# Fitting a helical minibinder to an SRPBCC family protein

How can a small protein cover a greasy patch while also accommodating the positive charges around it? That is the problem posed by this site on a bacterial SRPBCC family protein, where methionine, phenylalanine, isoleucine and leucine lie beside arginine and lysine.

Target sequence: MKYSVSITIDKPVDEVIALFDNVDNMKKWMEGLESFEHISGTPGEVGAKSRLEFKMGKREIEMIETITAKNLPEEFTGTYEAKGVFNIVKNSFEPLPDNKTKYSTEQEFQFKGFMKIIGLLMPGAFKKQSMKYLRDFKTFAESQ

Starting binder, 63 residues in three helices: SEEEEYELFKKALKKAAEKWIKENGDDREVVKEWMEDILEFAKQNADAGFLALTRKVIRLLEQ

Predicted starting complex, target first:
Amino acid sequence: MKYSVSITIDKPVDEVIALFDNVDNMKKWMEGLESFEHISGTPGEVGAKSRLEFKMGKREIEMIETITAKNLPEEFTGTYEAKGVFNIVKNSFEPLPDNKTKYSTEQEFQFKGFMKIIGLLMPGAFKKQSMKYLRDFKTFAESQ
Amino acid sequence: SEEEEYELFKKALKKAAEKWIKENGDDREVVKEWMEDILEFAKQNADAGFLALTRKVIRLLEQ
């Protein structure tokens, strides 16, 4: 499953990427994120691995993040591995007129086993959830 | 009611999970955990409603 989403942030690109590239901000805008723990590599750099724990209703979801590419503002790519789900997220930032920023993500989801049914049943739900994360980041960034 | 429609979806999904296990031999506890994650995801994100999801599951079972 592949798709892209984007949003306009009313803040200059250099300020947006500084806020994005600060791991201490993740819990401030990512709803459901309960913990972020560095595991290996150099924090915030390519090859770094971290454990994330999210709450989804009554369920707890653990993910392992790996940073696979970093060339901001053009690219910050991470992979996210959970039980039966592998997600690739390429983040891109583009300066716009009037000191604004276009924030885009290219998303890929790969499902294992019975989990494959979720992509068949609810393909629109993933794009909708991705847009919610973009809106929440926009709200956070513009409040700083 | 929305609760009745959810229970229909859950029943259909459970049948699909059993068929999957029979056809692929996956671990029942792993499939059960995935089913529970799918159900919770659907509760949070099912704008189309549980009847539409149920129809999709039934179509998959007929294949």
């Amino acid at each position: 499953m592949k798709y892209s989403v984007s949003i306009t942030i009313d803040k200059p690109v250099d300020e947006v990427i500084a806020l994005f590239d600060n791991v201490d901000n993740m819990k401030k805008w990512m709803e459901g994120l309960e913990s972020f723990e560095h595991i290996s590599g150099t924090p915030g750099e390519v090859g770094a691995k971290s454990r994330l724990e999210f709450k989804m209703g009554k369920r707890e979801i653990e993910m392992i993040e790996t940073i696979t590419a970093k060339n901001l503002p053009e690219e910050f790519t991470g992979t996210y591995e959970a039980k039966g789900v592998f997600n690739i997220v390429k983040n891109s930032f583009e300066p716009l007129p009037d000191n604004k920023t276009k924030y885009s993500t290219e998303q890929e989801f790969q499902f294992k086993g019975f989990m494959k049914i979720i992509g068949l049943l609810m393909p629109g739900a993933f794009k909708k959830q991705s847009m919610k994360y973009l809106r929440d980041f926009k709200t956070f960034a513009e409040s700083q | 009611s929305e609760e009745e429609e959810y229970e229909l979806f859950k029943k259909a999904l459970k049948k699909a999970a059993e068929k999957w296990i029979k056809e692929n031999g996956d671990d029942r506890e792993v499939v059960k955990e995935w089913m529970e994650d799918i159900l919770e995801f659907a509760k949070q994100n099912a704008d189309a409603g549980f009847l539409a999801l149920t129809r999709k599951v039934i179509r998959l079972l007929e294949q």

Every verdict on binding here is a prediction drawn from a modelled interface, with structures and outcomes computed rather than measured. Each round makes one substitution in the template, the best design so far.

## The loop after helix 2 and the adjoining turn

Round 1. What does D47S do, replacing an aspartate in this binder loop with a small, uncharged serine?

Result: It is predicted to be strongly deleterious, and the template stays. Asp47 rests against target Lys128 and forms a salt bridge with it, whereas Ser47 makes no lasting contact. Losing the loop's hold on the target probably explains the cost.

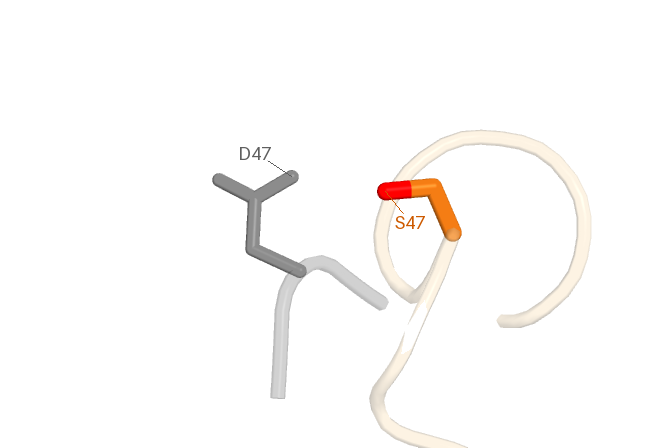
D47S, with the old binder laid onto the new pose, the old side chain gray and the new one orange; target residues, blue in close-ups, are too distant to appear. Only one of the repeated predictions is pictured each time, with dashes for its possible hydrogen bonds; the text follows the consensus of the predictions, so the two can differ.

Round 2. How does N45Y fare, placing an aromatic ring at the end of helix 2?

Result: The predicted effect is positive, and Y45 joins the template as Tyr45. Asn45 touches target Ala125, while tyrosine also reaches Gln129, plausibly covering more of the target helix. Binder Asp47 meanwhile trades its Lys128 salt bridge for packing against Gly124 and a hydrogen bond to its backbone.

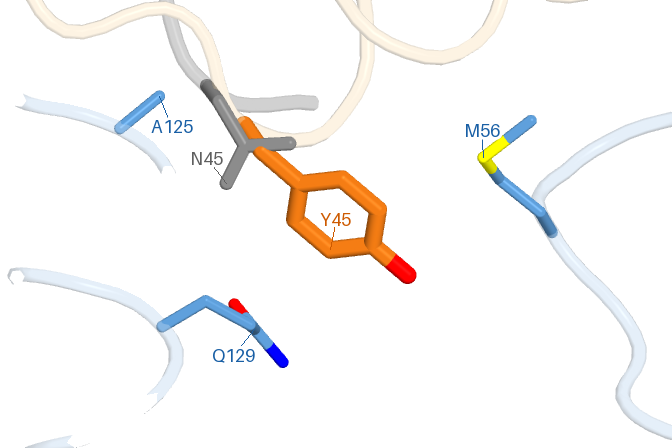
N45Y with target Met56, Ala125 and Gln129.

## Along helices 1 and 2

Round 3. What happens when D37E lengthens an acidic side chain in helix 2?

Result: It is predicted to diminish binding and is set aside. Both acids form a salt bridge with target Arg59, and glutamate also packs against it. However, binder Phe41 loses target Met56, suggesting that the extra length disturbs neighbouring packing.

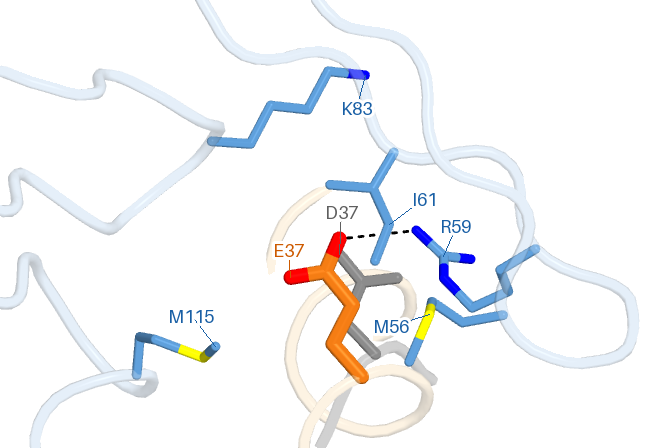
D37E with target Met56, Arg59, Ile61, Lys83 and Met115.

Round 4. How does helix 1 respond to A17P?

Result: The predicted effect is strongly negative, so Ala17 stays. Alanine sits against target Phe114, but the proline variant cannot be placed reliably on the target. Proline lacks the backbone NH that a helix uses for hydrogen bonding, so it may distort this segment.

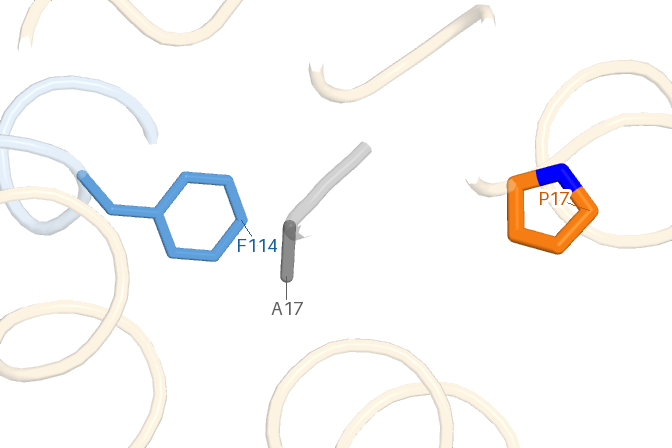
A17P laid onto the earlier design's pose, beside target Phe114.

## The C-terminal end of helix 2

Round 5. What follows when Y45M exchanges the ring for a flexible, nonpolar chain?

Result: Predicted binding diminishes, and Tyr45 remains. Methionine keeps target Gln129 but lets go of Ala125, and binder Asp47 loses Gly124. New packing elsewhere apparently does not make up for the missing ring.

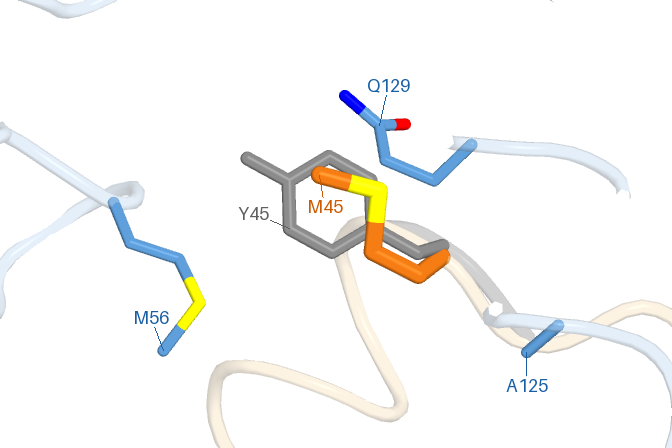
Y45M with target Met56, Ala125 and Gln129.

Round 6. And what of Y45F, which removes only the hydroxyl?

Result: This substitution is predicted to be neutral, leaving the template unchanged. Phenylalanine retains target Gln129 and touches Met56 in place of Ala125. Taken with asparagine and methionine, this suggests that the ring matters more than the hydroxyl.

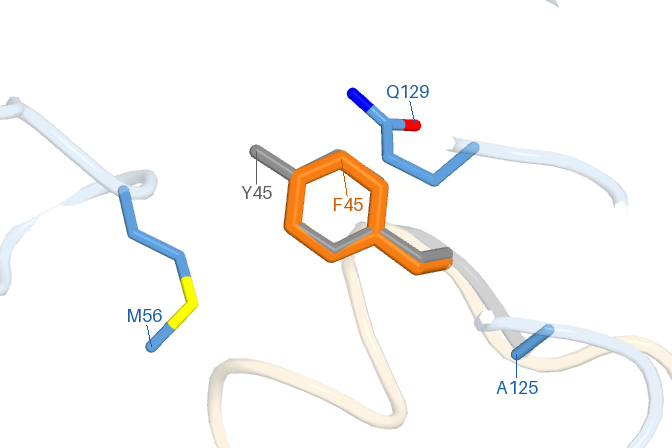
Y45F with target Met56, Ala125 and Gln129.

Round 7. What does Q44I do, making the neighbouring position hydrophobic?

Result: The predicted effect is negligible, and Gln44 is kept. Glutamine only grazes target Met56 and Gly57, while isoleucine settles against Met56. An added contact need not improve a design.

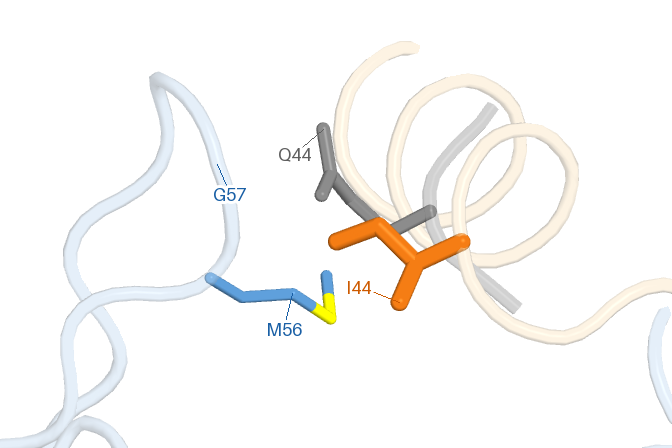
Q44I with target Met56 and Gly57.

## The nonpolar face of helix 2

Round 8. How does V31W fare, introducing a large ring system early in helix 2?

Result: It is predicted to diminish binding sharply and is dropped. Val31 lies against target Phe114, and with tryptophan no trustworthy bound arrangement emerges. Crowding is a reasonable guess.

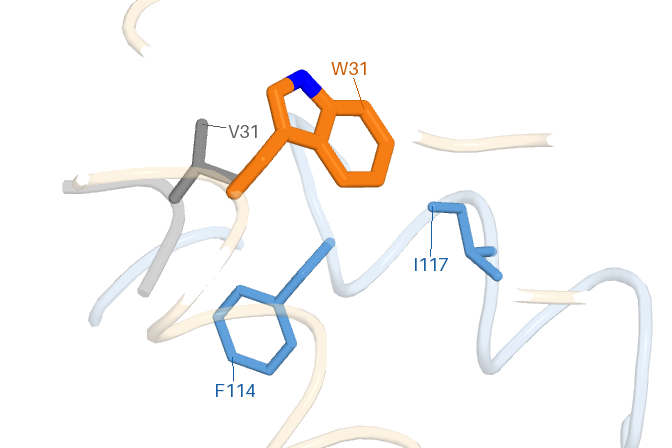
V31W with target Phe114 and Ile117.

Round 9. What happens when F41W swaps one aromatic residue for another?

Result: The predicted effect is strongly negative, so Phe41 stays. Phenylalanine nestles among target Met56, Ile118, Met122, Ala125 and Phe126. Tryptophan keeps these and adds Gln129, while binder Asp47 loses its hydrogen bond to Gly124. The contacts scarcely explain so large a drop, though the bigger ring may strain the fit.

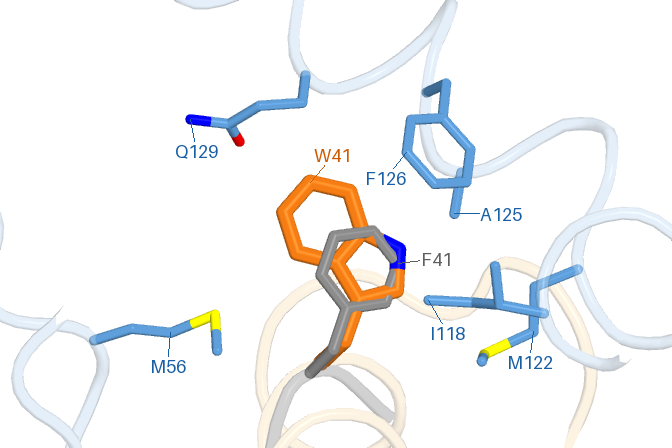
F41W with target Met56, Ile118, Met122, Ala125, Phe126 and Gln129.

Round 10. Back at position 31, what does the polar amide of V31Q do?

Result: It is predicted to be highly deleterious, and Val31 remains. Glutamine still touches target Phe114, while binder Glu33 switches its salt bridge from Arg59 to Lys83. Together with V31W, this suggests a position suited to a compact, nonpolar side chain.

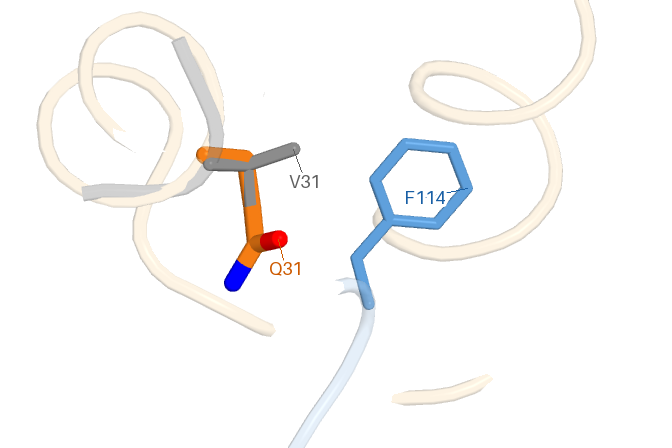
V31Q with target Phe114.

## The loop before helix 2 and the helix beyond it

Round 11. What comes of D26E, which lengthens an acid in the binder's first loop?

Result: It is predicted to boost binding, and Glu26 enters the template. Asp26 merely brushes target Gly113, whereas glutamate lies against it and hydrogen-bonds to the backbone of Phe114. The extra methylene probably brings the carboxylate within reach of a backbone NH at the start of that target helix.

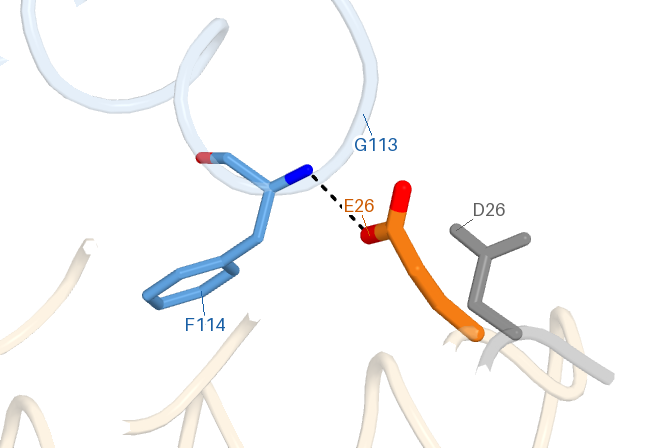
D26E with target Gly113 and Phe114.

Round 12. How does F41D fare, putting a short acid in helix 2?

Result: Predicted binding falls steeply, and the template keeps Phe41. The ring occupies the nonpolar hollow around target Ile118, Met122 and Phe126, but the aspartate variant has no dependable placement. Aspartate would probably leave a cavity and bury a charge.

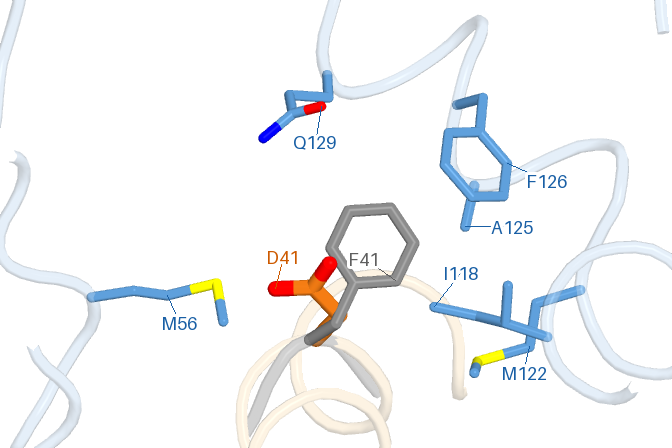
F41D laid onto the earlier design's pose, with target Met56, Ile118, Met122, Ala125, Phe126 and Gln129.

Round 13. What if E33Y replaces an acid in helix 2 with an aromatic residue?

Result: The prediction is neutral, so Glu33 stays. Its salt bridge to target Arg59 gives way to a backbone hydrogen bond with that residue and packing against Lys83. Binder Glu36 now pairs with Arg59, which may compensate.

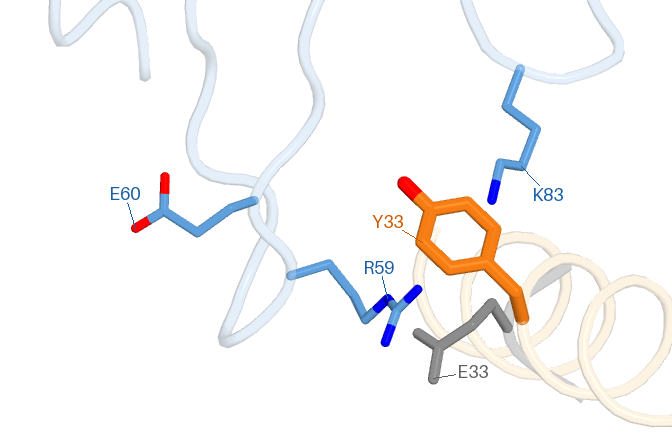
E33Y with target Arg59, Glu60 and Lys83.

Round 14. What does W34S do, cutting a tryptophan in helix 2 down to serine?

Result: It is predicted to be beneficial, and Ser34 is carried forward. Trp34 hydrogen-bonds to the backbone of target Lys83 and touches Lys83, Gly84 and Lys112 through Met115, while serine only skims Phe114 and Met115. Elsewhere, binder Glu36 gains a salt bridge to Arg59, and Asp47 regains its hydrogen bond to Gly124. The local contacts do not explain the gain, but removing bulk may let the binder seat better.

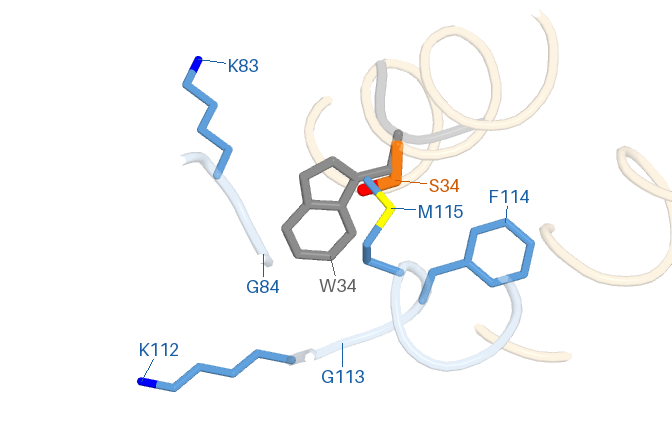
W34S with target Lys83, Gly84 and Lys112 through Met115.

Round 15. What happens when E26K reverses the charge in the first loop?

Result: The predicted effect is negative, and Glu26 is retained. Lysine makes no persistent target contact, giving up both Gly113 and the hydrogen bond to Phe114. Its ammonium group cannot accept a hydrogen bond, consistent with a need for an acceptor as well as reach.

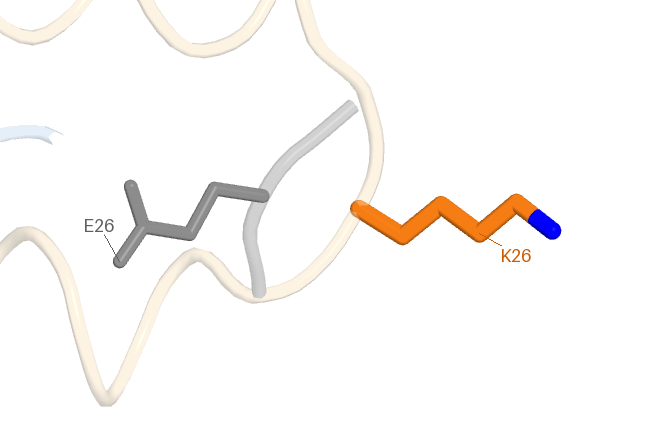
E26K, with the old binder laid onto the new pose and no target residue near enough to draw.

## The polar edges of the interface

Round 16. How does E40D fare, shortening an acid in helix 2?

Result: It is predicted to be deleterious and is not adopted. Glu40 lies along target Met56, Gly57 and Arg59. Aspartate keeps Met56 and forms a salt bridge with Arg59 but loses Gly57, and binder Phe41 parts from Met56. As with D37E, the packing may count for more than an added charge pair.

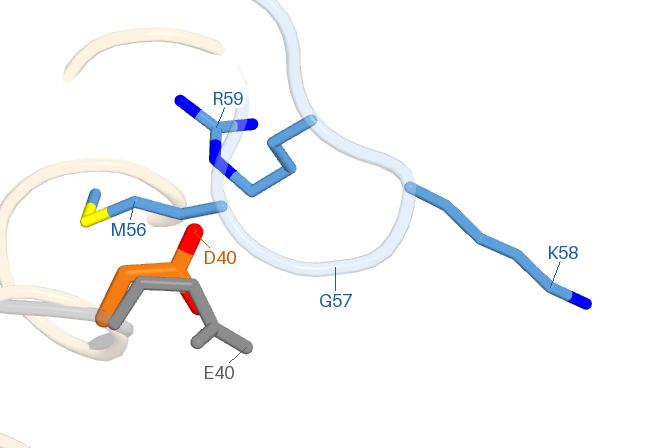
E40D with target Met56, Gly57, Lys58 and Arg59.

Round 17. What does D47T do, placing threonine in the loop after helix 2?

Result: Predicted binding is about the same, and Asp47 stays. Threonine exchanges aspartate's contacts with target Gly124 for packing against Lys128. Staying in touch with the target may matter more here than charge, although the serine of round 1 sits in a different template.

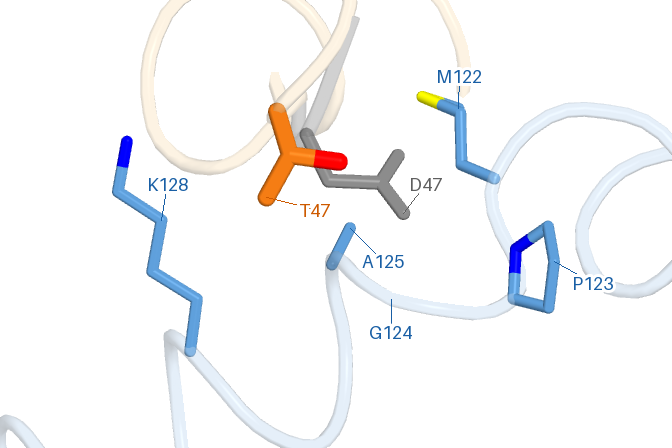
D47T with target Met122, Pro123, Gly124, Ala125 and Lys128.

## The whole interface

The best design combines D26E, W34S and N45Y, and is predicted to bind far better than the start, with a confidently modelled interface.

Final sequence: SEEEEYELFKKALKKAAEKWIKENGEDREVVKESMEDILEFAKQYADAGFLALTRKVIRLLEQ

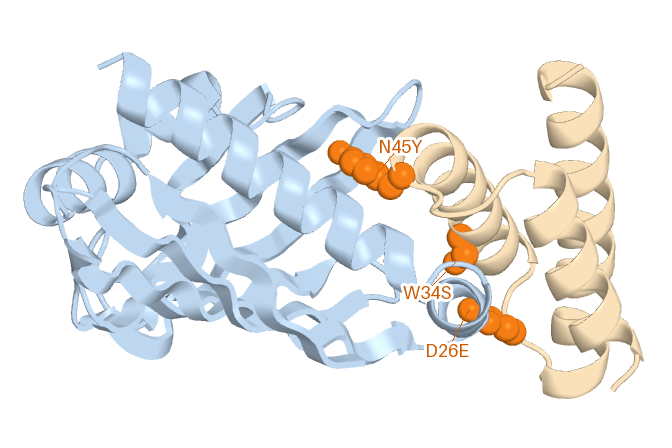
The final complex, with the target pale blue, the binder pale orange and the side chains from D26E, W34S and N45Y as orange spheres.

The predictions favor a closely fitted nonpolar centre. Binder Phe41 fills the hollow around target Met56, Ile118, Met122 and Phe126. Binder Leu13, Ala16, Ala17, Trp20, Val31 and Ile38 surround target Phe114, while helix 3 covers Ile117 and Leu120 through Met122.

Around that centre, they favor an aromatic ring at binder position 45, a glutamate at 26 that reaches the target backbone, serine over tryptophan at 34, and aspartate or threonine at 47. Acids face target Arg59, with the shorter preferred at binder position 37 and the longer at 40. Positions 33 and 44 tolerate the substitutions tried.

The predictions argue against proline at binder position 17, a bulky or polar residue at 31, a larger ring or an acid at 41, lysine at 26 and serine at 47. Overall, they favor a good fit over simply touching more of the target.